Mutating an antibody Fv against YlqD

Target, the YlqD protein of Cyanobacteriota (possibly a single domain): MDYVSSSLMLKRPVTVKAIVTTRWKEEVQVQLQGQIQQLDEQMQQIDMQGQRTIEEIQKKGASNPQIDNIKSQVNQKKSELLNKKNQLLQQLQQVQLLELDQEVVQAQMESFFRIEKGDNLVRKLNVEVVLRDGVVEEIRGEL

Starting Fv: VH: QVQLQQSGPGLVKPSGTLSLTCAVSGASVSGVFVWSWVRQSPGRGLEWIGGIAFGGSIAYSPSLKSRVTMSVDQPKNQFSLHLTSVTAADTAVYYCARQQSSRTYWGQGTLVTVSS VL: DIQLTQSPSSLSVSVGDRVTITCRASQAYSKSLAWYQQKPGKAPKLLLYAASKLESGVPSRFSGSGSGTDFTLTISSLQPEDFATYYCQHGDYRWFFGGGTKVEIK

Predicted starting complex, target first:
Amino acid sequence: MDYVSSSLMLKRPVTVKAIVTTRWKEEVQVQLQGQIQQLDEQMQQIDMQGQRTIEEIQKKGASNPQIDNIKSQVNQKKSELLNKKNQLLQQLQQVQLLELDQEVVQAQMESFFRIEKGDNLVRKLNVEVVLRDGVVEEIRGEL
Amino acid sequence: QVQLQQSGPGLVKPSGTLSLTCAVSGASVSGVFVWSWVRQSPGRGLEWIGGIAFGGSIAYSPSLKSRVTMSVDQPKNQFSLHLTSVTAADTAVYYCARQQSSRTYWGQGTLVTVSS
Amino acid sequence: DIQLTQSPSSLSVSVGDRVTITCRASQAYSKSLAWYQQKPGKAPKLLLYAASKLESGVPSRFSGSGSGTDFTLTISSLQPEDFATYYCQHGDYRWFFGGGTKVEIK
């Protein structure tokens, strides 16, 4: 019977949840709106760069296939950015529609915990942490 | 309305790879939701396979962790399941699902049979 | 993993009966408990979420109660369309399912 050193440190997953508050919504909305603005700026830069490139090669007598190739590259890059923008707009709408005091799963983290003779290992593997505006409001599960 | 449309082959050979895709419309796959795969077999009932949280964290069922991979394709607004080294025990109806505050929307289900 | 024990595993009942199904979790892990109805060949359909909240379009004869480890689904007056298998599910991210309760006509 090994009595003296019958404990171990193990890792477990921890689910991190956030409570939907007015402040939480505002912070997420500002973050999403900033990303949308950055995409709009990128699309504007791509348009300007494409236009300048077309003008330069036209002065040099570029063929229609050469011009069409540049237009195609510009359109493809813009299409990718528009798709990302549409996804961000959908996220923004869904954040706006969340009811206050709902819980949203934000992440999974890892933590260390101690196990010893007599513990129920399965129960200790299921832990949630609930945050309100960044502050731990509740810890659920067997610690 | 959010719609989940599943696709992928319904027959997989033993030791092969099961691959399924869930196309999402009406919501962003990168939104505040949890995107999950669940399977159902006559002998084992409903079994959670894994889920993708807001922010991109992925968790897998411990029993499947060594064989399962999930991924997101943001441009196509899809998420996918890959299960390797399949056996007859992996024969089941596979569902993708979206969860928000314990409310769950399920895909139509795909019967995947593992047979030679 | 959290064990969800549903009882009974099956029920033989008549139209108009009051039906009670229980779900016991091996630990109080999450407030997120859902109830689903499933008919053969169909995906599970959400009935109740957050233990007691009715999903849109679900008849008011369905109700849920409970907290901690003990949860109950009640059908106040069974209708012909309510013969199905019922499942409980616990958790928002890591999901745990009950074994099901088959409600059959007698």

The site spanned a glutamine-rich helix (Q87, Q91, Q94), strand residues including T15, K17 and V105, and a region around N126 and E128. Numbering is sequential along each chain; binder residues are marked VH or VL, and all others belong to the target. All structures and outcomes were computed rather than measured, with effects judged at the modelled interface.

1. Against the target, VH F54W made for a better predicted binder. The CDR-H2 phenylalanine had only grazed V105 and Q106, whereas tryptophan packed against W24, V28 and Q106, its larger ring probably burying more nonpolar surface. VH S28 also gained contact with Q91, and VH Q74 a hydrogen bond to Q87. The mutation was kept.

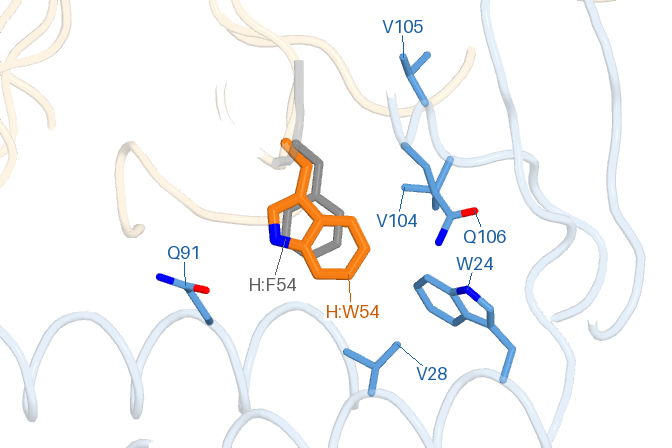
VH F54W near target W24, V28 and Q106, with the old side chain gray, the new one orange and target residues blue. Each close-up shows one of several predicted models, with close polar atoms joined by dashes; only those that persist from model to model count as bonds in the text.

2. In the VL S52D variant, the modelled hold on the target was about the same as in the best design so far. Neither residue at this CDR-L2 position made steady contact, although the hydrogen bond from VH S57 to the Q108 backbone disappeared. Serine stayed.

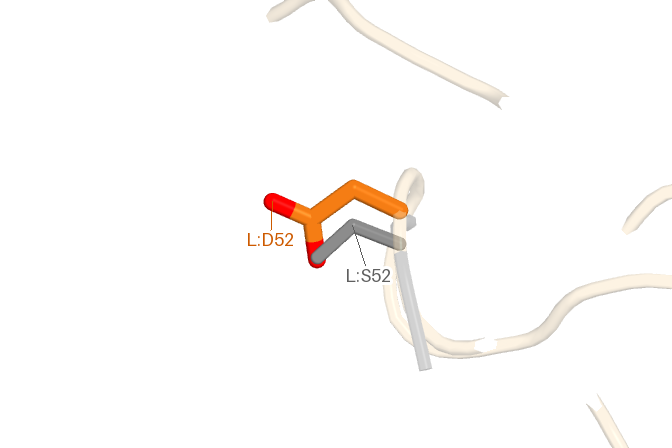
VL S52D, with no target residue near enough to draw.

3. Following VL Y93V, the Fv was predicted to bind far less tightly. The CDR-L3 tyrosine had rested against T15, V105 and Q108; valine, apparently too short, no longer reached T15. VH S28 also lost its packing against Q87. The candidate was dropped.

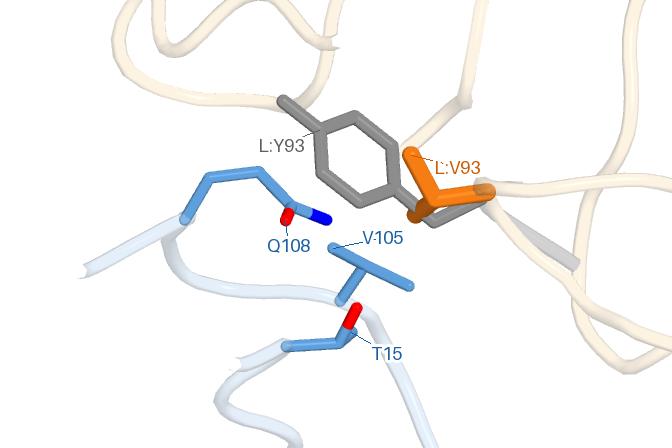
VL Y93V beside target T15, V105 and Q108.

4. Computed affinity after VH W54D/VL K31D stood far below that of the best design so far, with no reliable binding pose. The tryptophan had covered W24, V28 and Q106, and the CDR-L1 lysine had lain against the like-charged R140. Aspartate plausibly suited the nonpolar W24 and V28 poorly, but neither mutation was tested alone. Both were discarded.

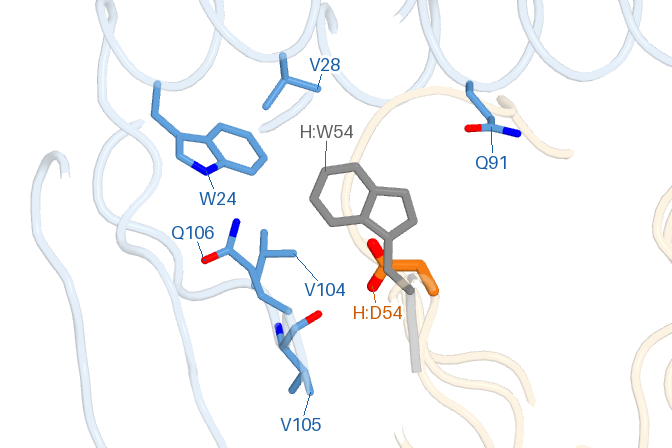
VH W54D, overlaid on the earlier pose, near target W24, V28 and Q106.

5. According to the structural model, VL S30R greatly decreased binding and was rejected. The CDR-L1 serine had hydrogen-bonded to K17; with arginine, the Fv could not be placed confidently. A long, positive side chain may have been crowded or repelled near K17 and R140.

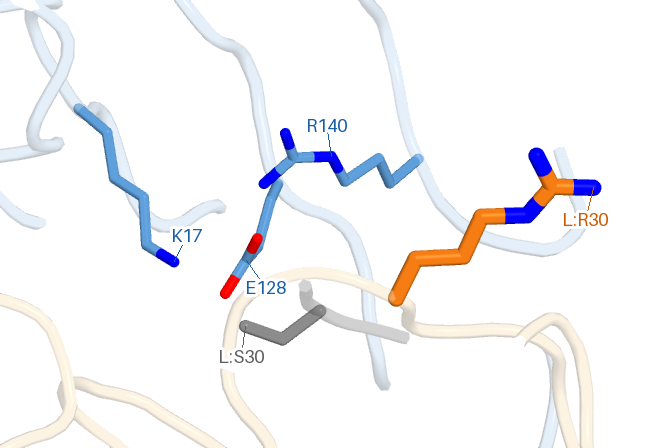
VL S30R, overlaid on the earlier pose, near target K17, E128 and R140.

6. With VH S28F/S101R, the target was expected to be held far more weakly, and the pose became uncertain. VH S28 in CDR-H1 had packed against Q87 and Q91, hydrogen-bonding to Q91 and, through its backbone, to Q90 and Q94. VH S101 in CDR-H3 had bonded to the E103 backbone. Either bulky replacement could have disrupted these close polar contacts, and neither was kept.

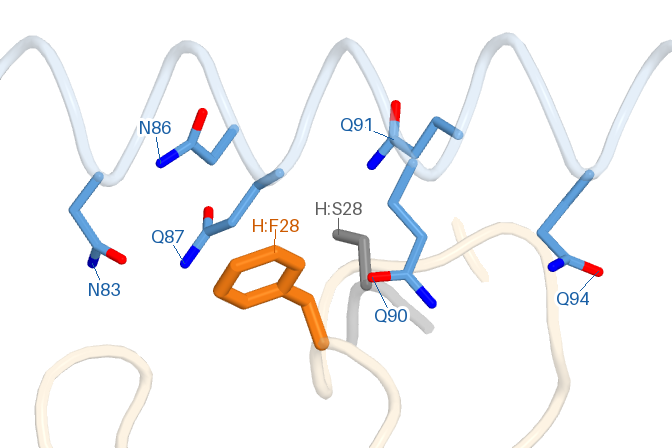
VH S28F beside target Q87, Q90, Q91 and Q94.

7. VL R94Q made for a worse predicted binder. The CDR-L3 arginine had only brushed P13 and Q108, and glutamine made no lasting contact. So small a change in contacts did not fully explain the decline. Arginine was retained.

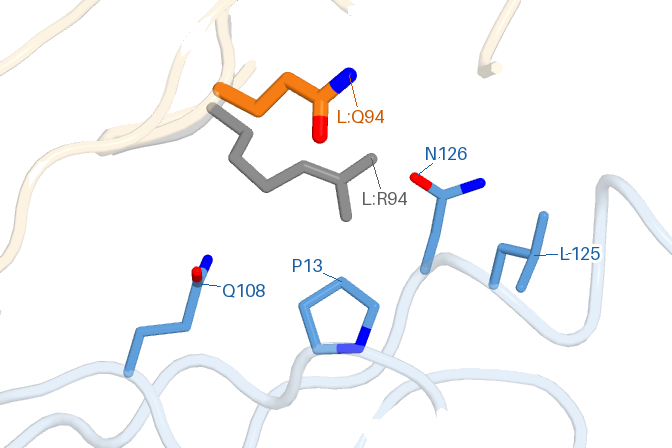
VL R94Q near target P13 and Q108.

8. In the VL D92H variant, the modelled hold was far weaker, and no dependable pose emerged. The CDR-L3 aspartate had packed against K17 and formed a salt bridge with it. That pairing, which a mostly neutral histidine could not replace, evidently outweighed any repulsion from nearby E103. Aspartate stayed.

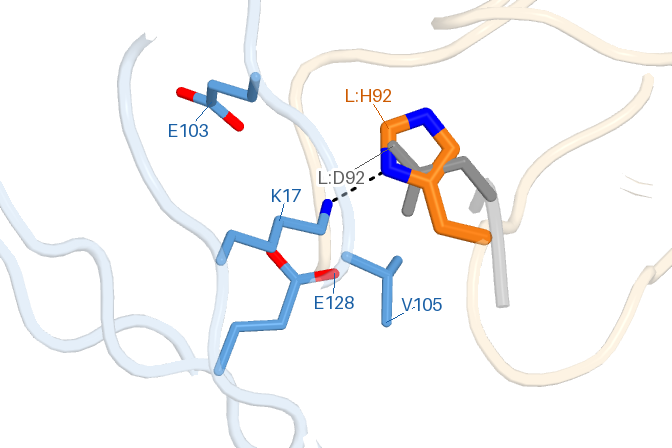
VL D92H near target K17, E103 and E128.

9. Following VL Y49L, the Fv was predicted to bind much less tightly. Neither residue at this framework position touched the target steadily, yet VH W54 lost contact with W24. The effect was presumably indirect, perhaps through support of the loops. The mutation was rejected.

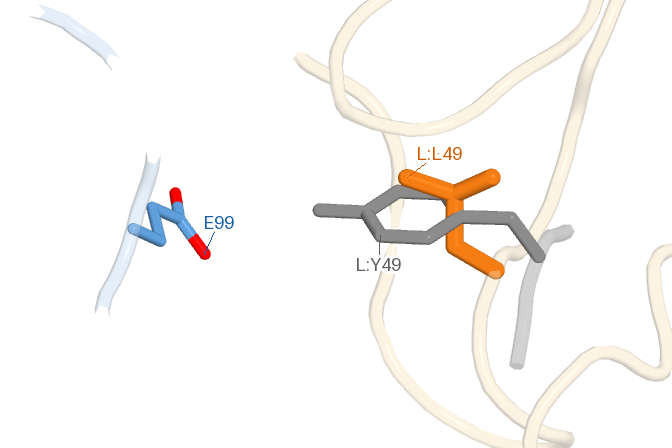
VL Y49L near target E99.

10. Computed affinity after VL Y93L stood above that of the best design so far. Leucine preserved the tyrosine's packing against T15, V105 and Q108, while VH V32 gained contact with V104 and VH Q74 lost a hydrogen bond to Q87. Comparison with valine suggested that this position needed enough length to reach T15, but no aromatic ring. Leucine was carried forward.

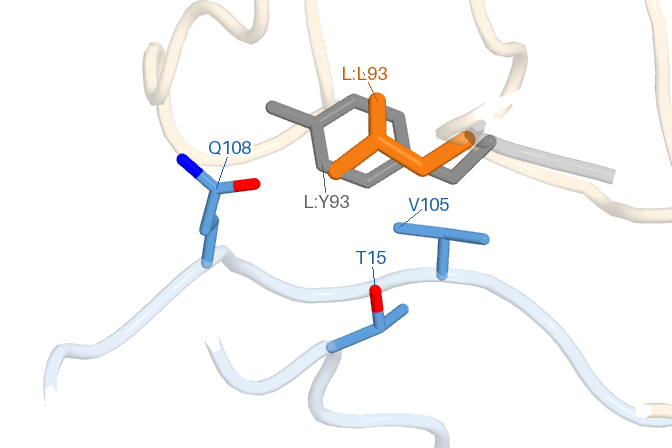
VL Y93L beside target T15, V105 and Q108.

11. According to the model, VL S52D, now on the VL L93 background, left binding essentially unaffected. Again neither side chain engaged the target, so the added charge probably had no partner. It was not adopted.

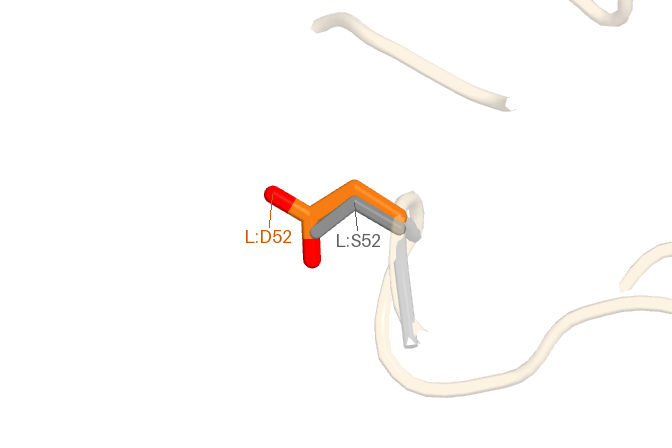
VL S52D, with no target residue within drawing range.

12. Had VH S57R been adopted, the predicted grip would have been far weaker. The CDR-H2 serine had fitted against A107 and Q108 and hydrogen-bonded to the Q108 backbone. Arginine gave no trustworthy pose, probably being too large to sit so close to the strand.

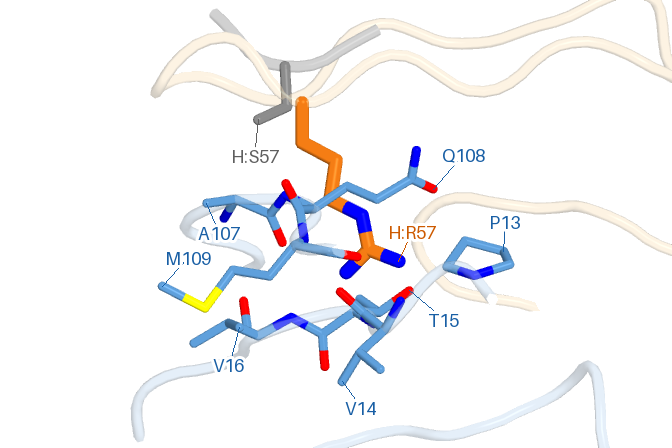
VH S57R, overlaid on the earlier pose, near target A107 and Q108.

13. VH F33L made for a much worse predicted binder and was discarded. The CDR-H1 phenylalanine had packed against Q94, which leucine scarcely reached. VH W54 also lost contact with W24, and VL S30 its hydrogen bond to E128, suggesting that the ring helped seat the whole Fv.

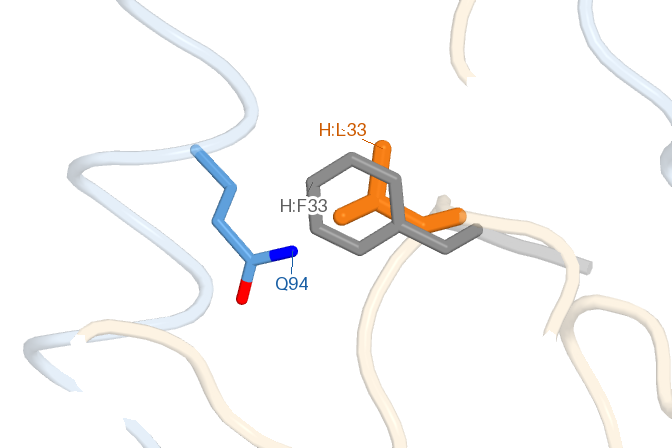
VH F33L beside target Q94.

14. In the VL S30N/K31D variant, the modelled hold was about unchanged. Asparagine kept the serine's hydrogen bond to E128 and added packing against R140. Aspartate made no steady contact, giving up the lysine's E138 salt bridge and its like-charge contact with R140. VL Q27 and VL Y29 gained hydrogen bonds to N126 and E128, respectively. Gains and losses may have cancelled, and the pair was not kept. Its tolerance here pointed tentatively to VH W54D as the problem in candidate 4.

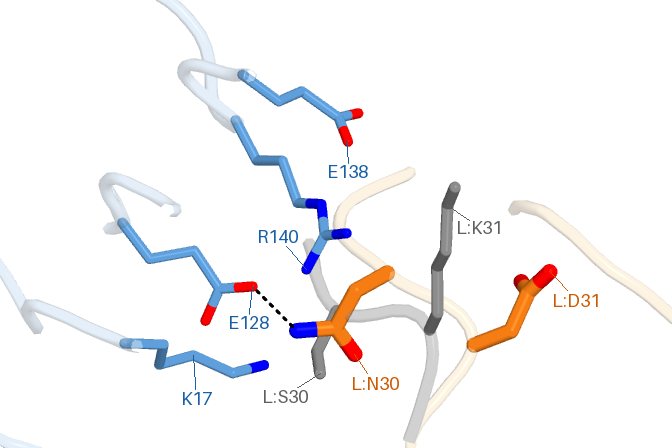
VL S30N/K31D near target K17, E128, E138 and R140.

15. Following VH A27W, the Fv was predicted to bind less tightly. The CDR-H1 alanine had barely met Q90 and Q94; tryptophan packed against Q94, and VH Q100 gained a hydrogen bond to the E103 backbone. These added contacts did not explain the decline. Alanine stayed.

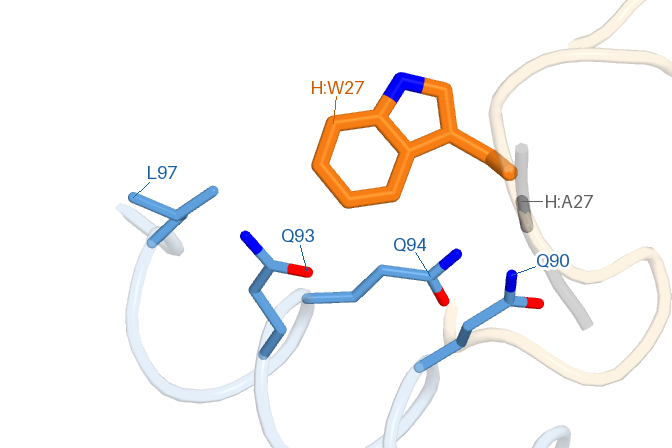
VH A27W near target Q90 and Q94.

16. Computed affinity after VH Q100V/VL W95M stood above that of the best design so far, and both were kept. The CDR-H3 glutamine had packed against L98 and hydrogen-bonded to Q102, whereas valine only skimmed L98. Neither VL W95 nor VL M95, in CDR-L3, made steady contact. VH W54 lost contact with Q106, and VL S30 its bond to E128. The contacts thus left the gain unexplained, and neither mutation could be credited alone.

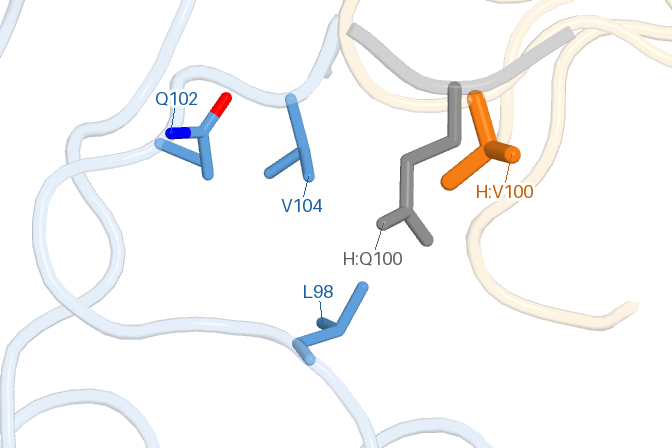
VH Q100V near target L98, Q102 and V104.

The best design overall combined VH F54W/Q100V with VL Y93L/W95M. Its interface was modelled confidently, and it was predicted to bind far better than the starting Fv.

Final Fv: VH: QVQLQQSGPGLVKPSGTLSLTCAVSGASVSGVFVWSWVRQSPGRGLEWIGGIAWGGSIAYSPSLKSRVTMSVDQPKNQFSLHLTSVTAADTAVYYCARQVSSRTYWGQGTLVTVSS VL: DIQLTQSPSSLSVSVGDRVTITCRASQAYSKSLAWYQQKPGKAPKLLLYAASKLESGVPSRFSGSGSGTDFTLTISSLQPEDFATYYCQHGDLRMFFGGGTKVEIK

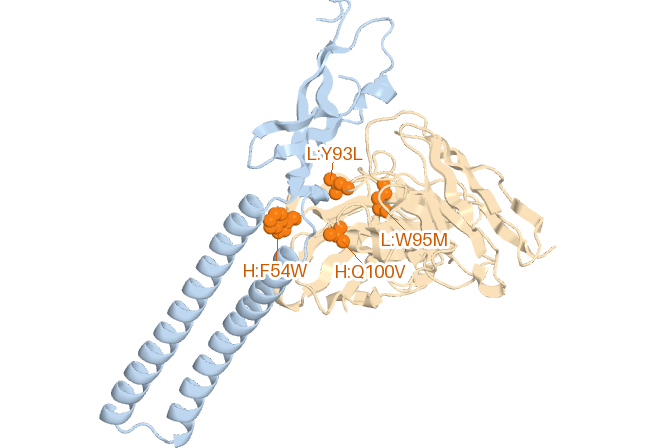
The final complex, with the target pale blue, the binder pale orange and mutated side chains as orange spheres.

Against this target, the predictions favored tryptophan at VH 54 over W24 and V28, phenylalanine at VH 33 against Q94, and leucine at VL 93 spanning T15, V105 and Q108. They also favored aspartate at VL 92 opposite K17 and a small hydrogen-bonding residue at VH 57 beside the Q108 backbone. Less certainly, they favored serines at VH 28 and VH 101, and VH V100 together with VL M95. They disfavored arginine at VL 30 or VH 57, tryptophan at VH 27, valine at VL 93, and replacing VL Y49 or VL R94, even though those residues made little or no direct contact.